Reshaping a minibinder for (R)-specific enoyl-CoA hydratase

An aspartate sits among isoleucines and a leucine on the strands of our target, bacterial (R)-specific enoyl-CoA hydratase. A 94-residue minibinder lays its third helix across this site, with its first helix alongside. All structures and changes in binding described here are computed by a model rather than measured.

Target sequence: MTVAAATSWRKLPSFSNFQIGRKHTIARTFTESEVDAFGYLSGDLNPLHMDDEFASHSPFGRRVVHGLLTAAVVSRVHTELTGPGFACVGQELRFLKPVFIGDRITVEVTIVGKKEAKRILIMDTIVRKQRGEAVLSGLSAFKHLRLK

Starting binder: SEAVRAVFEESVREIKEKYEAALEDVPPDDPEAKEEVKRLYAEKMAAFIAEAEAIMASGLSDEAKESKIITLAGDVINALRRPVFLSKLDKVLD

In silico complex, binder last:
Amino acid sequence: MTVAAATSWRKLPSFSNFQIGRKHTIARTFTESEVDAFGYLSGDLNPLHMDDEFASHSPFGRRVVHGLLTAAVVSRVHTELTGPGFACVGQELRFLKPVFIGDRITVEVTIVGKKEAKRILIMDTIVRKQRGEAVLSGLSAFKHLRLK
Amino acid sequence: SEAVRAVFEESVREIKEKYEAALEDVPPDDPEAKEEVKRLYAEKMAAFIAEAEAIMASGLSDEAKESKIITLAGDVINALRRPVFLSKLDKVLD
């Protein structure tokens, strides 16, 4: 640990540093054990997500990753894009297509608007599979915080 | 190819469906948001068609063409949601 690193997070990024068009992208592939862990952590034990046999009889034919597990990666991308000092004050998500265990997805967040007076960033989210197919889309609002 | 053209036509249909859904989801007391959804649809659909036509005419593989067209369509669909989201957010923030 360096003194510079400890000092730097105590000085939050300025709201003016965040410009429209700024984006951040993460690629992710979910494993069976990660889906299991999310099911137990969240309590969402729906057999569509948790049980191969049940899922094999569903319209999807195999286990589906929890939509909110995919959305948890969106939360990571928000944090990496803004750094500390922002809190979510609104979010809209649409689950467009299933994500299966083993699918490689990319999660991209882009700043598309700013409310200067209220110090709010408006951001797009798009999640795609390898072939470009959109599986999740969304919008979010993040408010710049004041630390005491 | 015929497969790429089918993806393009499906993308156009999906954009239209999501446009109609966005219009219905605009709060009834915000006609400016409704007009903005209409304006964005006209602008973004025209741009999508032009860009998709250029992609279809390119030397890319069919797989790459399909992927690019699907990506562009997703971008349009997300943009159509923006005025609806802002309208609802403003009500919550008041």

Each round makes replacements in the running best, which is initially the starting binder.

1. What do S67T and I70P do in helix 3? The design ranks about the same, so neither is kept. Binder S67 hydrogen-bonds to the backbone of target R131, and I70 rests against target E133. Threonine only grazes this loop and proline makes no lasting contact, suggesting that these contacts contribute little in the starting design.

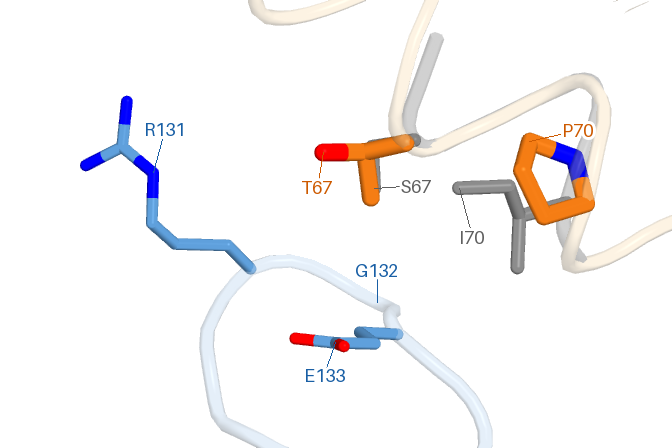
S67T and I70P beside target R131, G132 and E133, with old side chains gray, new ones orange and target residues blue. The close-ups each come from a single predicted structure, whose polar contacts are dashed; a bond that most other predictions lack is treated as absent in the text.

2. How do R82S and L89H fare further along that helix? Predicted binding is much weaker, and both are discarded. Binder R82 forms a salt bridge with the central aspartate, target D124, and lies against target V112 and L139, while L89 meets target A141. The variant cannot be placed reliably, so losing the charge pair or the hydrophobic contact is only a possible cause.

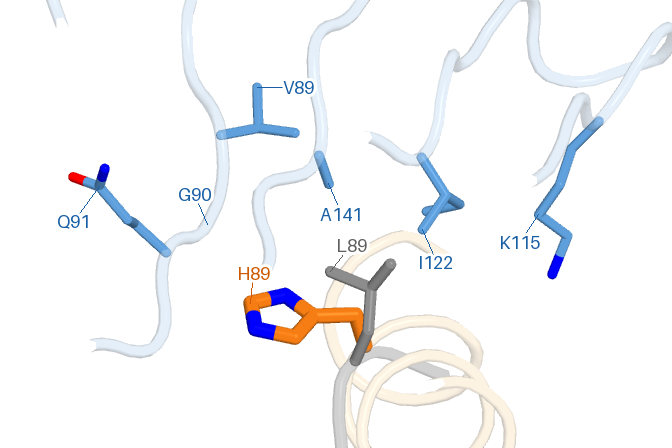
L89H near target G90, I122 and A141.

3. What follows from K18M in helix 1, with T71I and N78D in helix 3? Predicted affinity hardly moves, and the start remains the running best. Methionine keeps contact with target R94 without lysine's positive charge, and isoleucine trades a hydrogen bond to target G132 for packing. D78 hydrogen-bonds to target S137 but puts a negative charge beside target D124, asparagine's former partner. Salt bridges appear elsewhere, so gains and losses may cancel.

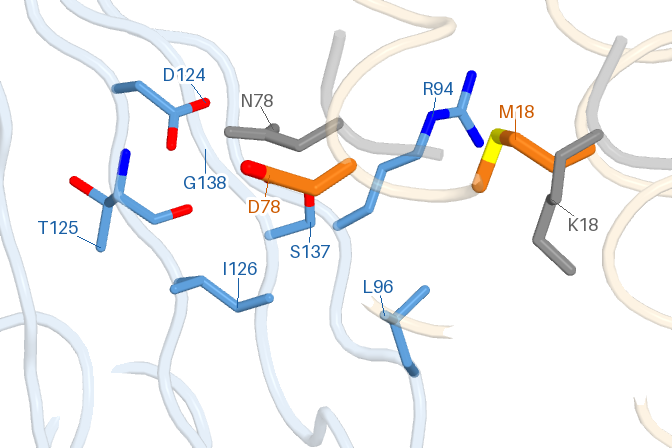
N78D and K18M with target R94, D124, I126 and S137.

4. Does L86M in helix 3 matter? The ranking is essentially unchanged, and leucine stays. It sits against target I122, whereas methionine only brushes target K115, so that hydrophobic contact seems dispensable here.

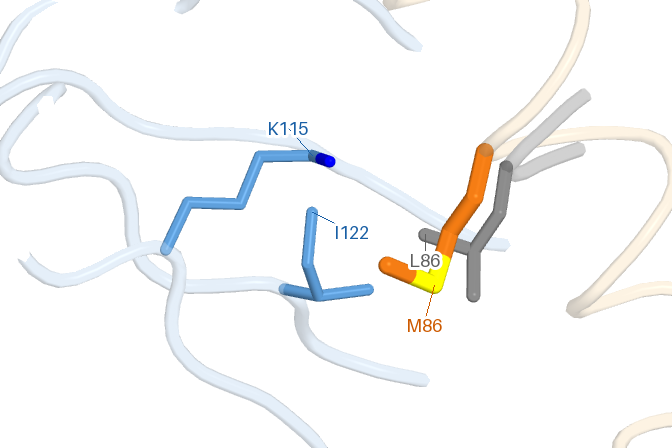
L86M near target K115 and I122.

5. What happens with T71S and F85I, both in helix 3? The modelled interface deteriorates sharply, and the pair is dropped. Binder T71 touches target R128 and G132, while the F85 ring spreads over target G90 to E92, I122 and L139 to A141. Branched isoleucine may cover that surface poorly, but no dependable pose emerges and neither replacement is tested alone.

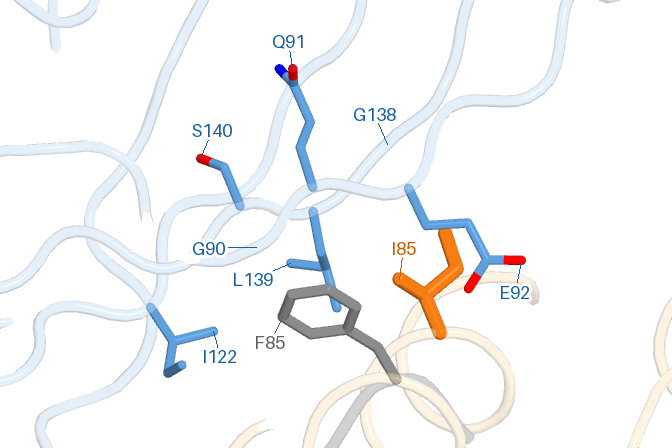
F85I over target G90, E92, I122 and L139.

6. What does reversing a helix 1 charge with K18E do? Predicted affinity increases, and this becomes the running best. Lysine holds a positive charge close to target R94, whereas glutamate forms a salt bridge with it. Turning repulsion into attraction is the likely explanation, although other contacts shift too: binder E14 pairs with target K97, and binder E66 takes over from E63 at target R131.

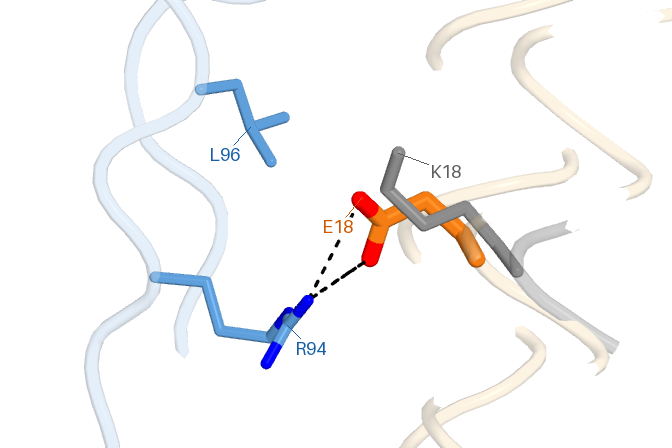
K18E beside target R94 and L96.

7. How does D94N, at the binder's C-terminus, compare? It ranks about level and is not adopted. The aspartate has no stable partner in this design and asparagine merely skims target K118, so little changes at the interface.

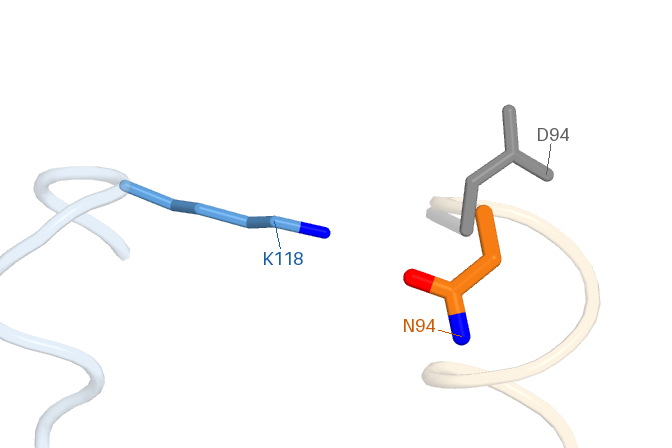
D94N near target K118.

8. What comes of pairing E18H with F85Q? The modelled interaction gets much stronger, and both enter the running best. Histidine gives up the bridge to target R94 and lightly touches target L96. Glutamine covers less surface than phenylalanine but hydrogen-bonds to the backbone and side chain of target S137. Nearby, binder L86, K88 and L89 settle against target L139, E92 and G90, respectively. An amide suits a strand's exposed polar groups, which may explain the gain, though the two replacements cannot be separated.

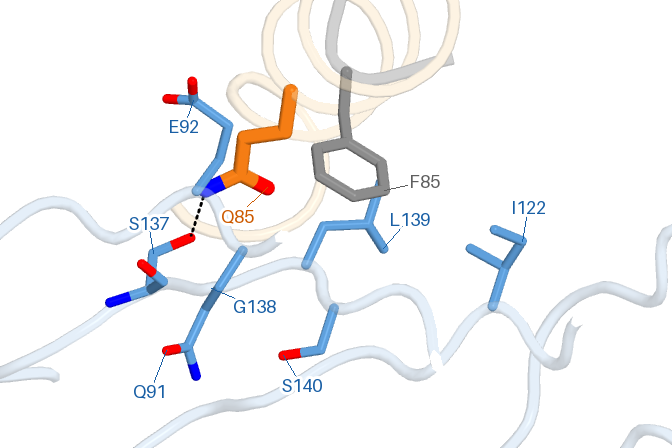
F85Q with target E92, S137, G138 and L139.

9. What is the effect of R81A, D90R and L93E in helix 3? The design ranks lower and is set aside. Alanine removes a like charge beside target R94, along with most of the packing there. Arginine loses binder D90's salt bridge to target K115. Glutamate picks up that lysine, but binder L93's contacts with target V89, I120 and A141 disappear, as does the terminal bridge to target K118. One new charge pair probably cannot repay these losses.

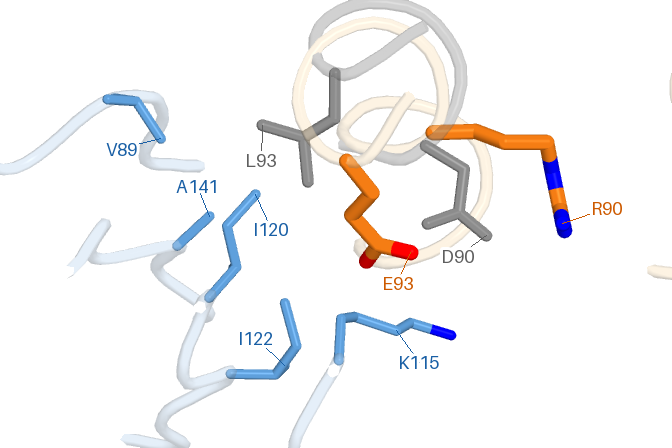
L93E and D90R near target V89, K115, I120 and I122.

10. Where do N78Q, Q85S and L86M lead? Predicted binding stays much the same, and the running best stands. Q78 preserves asparagine's contacts with target D124 and I126, and M86 reaches target I122 as well as L139. S85 still touches target E92 and L139, but both binder positions 78 and 85 lose their hydrogen bonds to target S137. Either those bonds are dispensable or the added packing compensates.

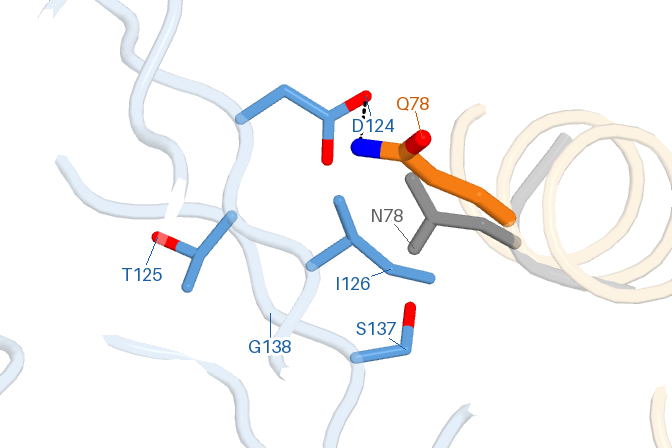
N78Q beside target D124, I126 and S137.

11. What about R82K, L86M and D94N together? The modelled interface improves, and all three are carried forward. Lysine keeps arginine's salt bridge to target D124, leaves target V112 and adds a hydrogen bond to the backbone of target G138. Methionine adds contact with target I122, while asparagine surrenders a bridge to target K118. L86M and D94N were each neutral on earlier designs, which hints at a role for lysine without isolating it.

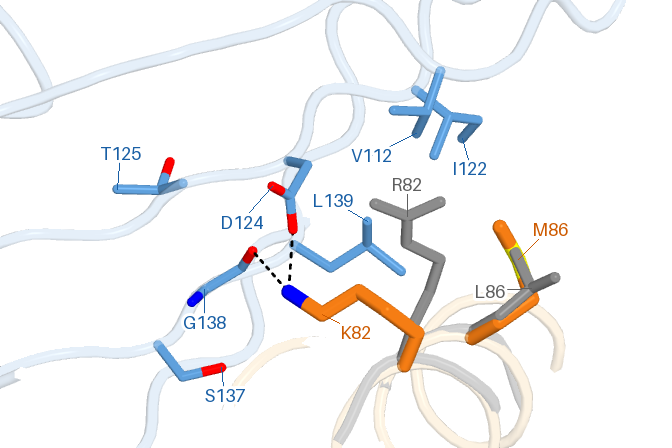
R82K and L86M with target I122, D124, G138 and L139.

12. How does the design respond to I70N and N78S? Predicted affinity decreases, so neither stays. Binder I70 lies along target R131 to E133, and asparagine keeps part of that packing while bonding to the loop's backbone, where binder S67 loses its own bond. Serine retains N78's hydrogen bond to target S137 but not its contacts with target D124 and I126, perhaps because it is too short.

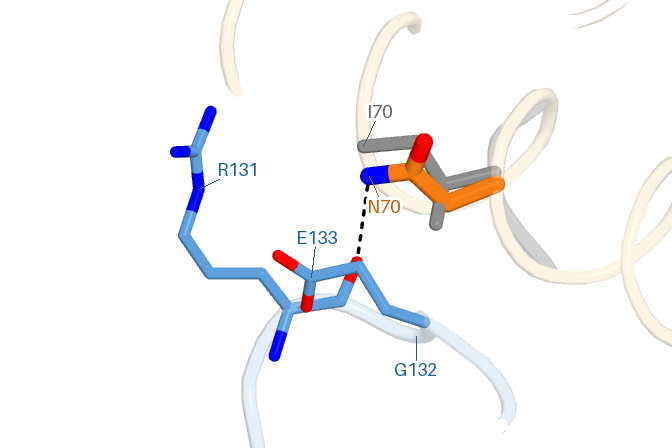
I70N against target R131, G132 and E133.

13. What does Q85R do alone? It ranks far lower, and glutamine is retained. Arginine keeps the hydrogen bonds to target S137 and even adds a salt bridge to target E92, so its own contacts do not explain the result. However, binder N78 loses its hydrogen bond to target S137, and binder K82 its bond to target G138. The larger, charged side chain may unsettle its neighbours.

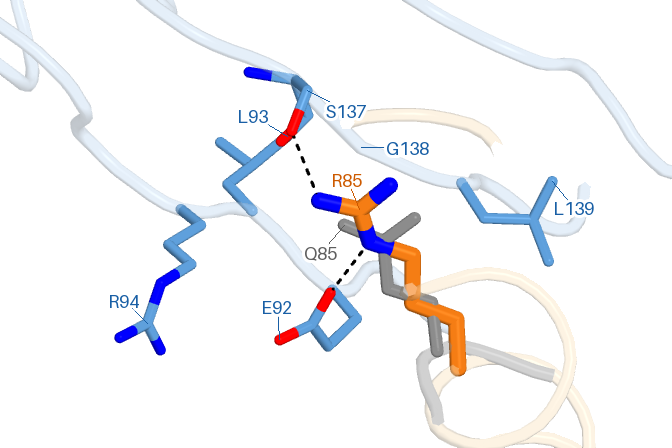
Q85R among target E92, R94, S137 and L139.

14. What results from N78A and N94D? The modelled interaction gets weaker, and the running best is unchanged. Alanine cannot make asparagine's hydrogen bonds to target D124 and S137, and scarcely reaches target I126. The binder's terminal residue only grazes target K118 in either form, making position 78 the likelier cause.

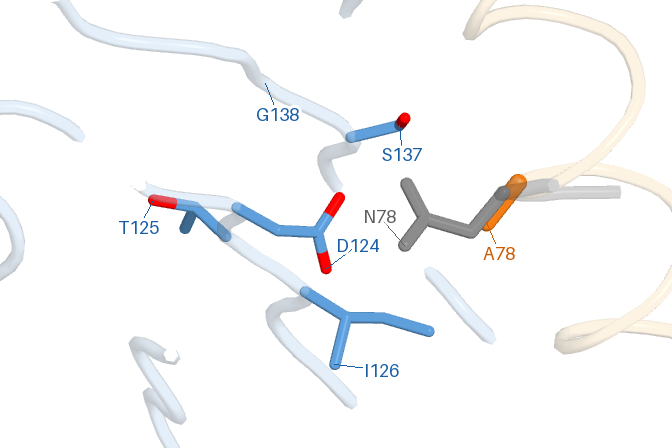
N78A near target D124, I126 and S137.

15. How do D25R in helix 1 and E66A and K82S in helix 3 play out? Predicted affinity decreases steeply, and none is kept. Binder D25, E66 and K82 lose their salt bridges to target R94, R131 and D124, respectively, and the new arginine puts a like charge beside target R94. Poorer charge matching is a plausible reason, though each replacement's share is unknown.

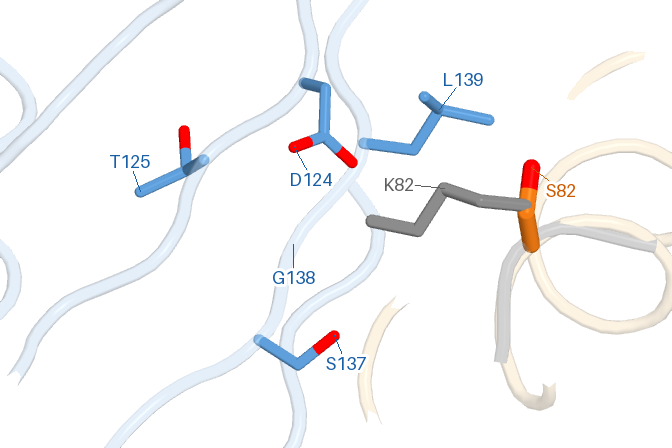
K82S near target D124, G138 and L139.

16. What do N78M and L89K bring? Predicted binding is far weaker, and both are rejected. Methionine lacks the amide that binder N78 offers target D124 and S137. Lysine introduces a charge where binder L89 lies across target G90 to E92, L139 and S140. Either could be costly, but the variant's placement is too uncertain to tell.

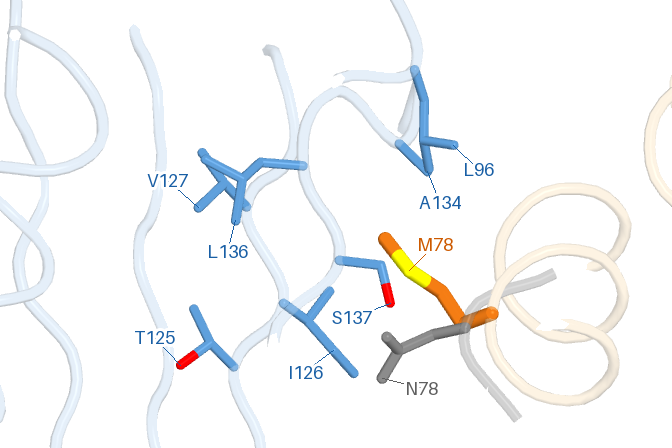
N78M with target T125, I126 and S137.

17. Does V92I, near the end of helix 3, make a difference? The ranking holds roughly steady, so valine remains. Both side chains only skim target V89, with isoleucine also brushing target G90, which suggests a peripheral position.

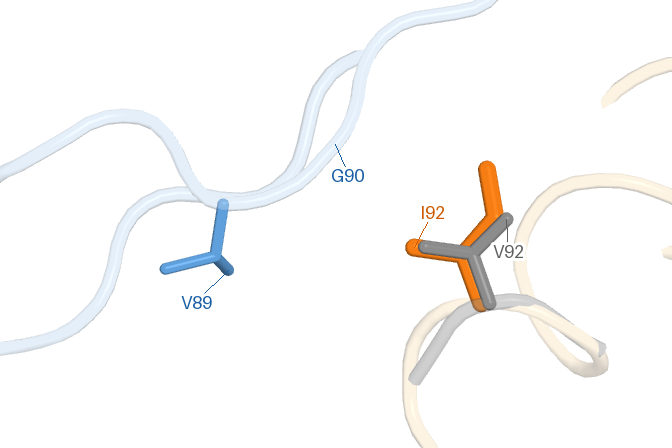
V92I beside target V89 and G90.

The best design overall comes from round 11 and carries K18H, R82K, F85Q, L86M and D94N relative to the start. It ranks far higher than the starting binder, and its interface is predicted with confidence.

Final binder: SEAVRAVFEESVREIKEHYEAALEDVPPDDPEAKEEVKRLYAEKMAAFIAEAEAIMASGLSDEAKESKIITLAGDVINALRKPVQMSKLDKVLN

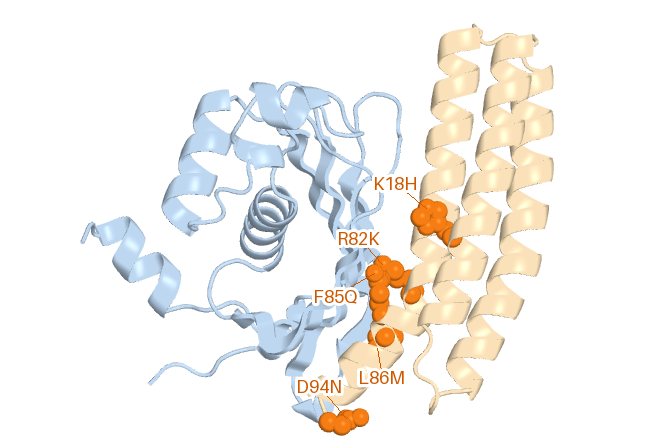
The final complex, with the target pale blue, the binder pale orange and side chains that differ from the start as orange spheres.

Against this target, the predictions favor a helix with a polar centre facing target D124, S137 and G138. They favor a long, positive side chain at binder position 82 and a neutral, polar one at 85, with lysine and glutamine in the best design. Binder position 78 seems to need a hydrogen-bonding group that also reaches target I126: asparagine serves, and glutamine and aspartate are tolerated in combinations.

Around that centre, the favored design places hydrophobic side chains at binder positions 86, 89 and 93, over target G90, I122, L139 and A141. Acidic residues at binder positions 14, 25, 66, 75 and 90 meet target K97, R94, R131, R128 and K115, respectively.

The predictions disfavor arginine at binder position 85 despite its salt bridge, and prefer glutamate to lysine at 18, beside target R94. On the less certain evidence of combined replacements, they also disfavor serine at 82, isoleucine at 85, serine, alanine or methionine at 78, histidine or lysine at 89, and glutamate at 93.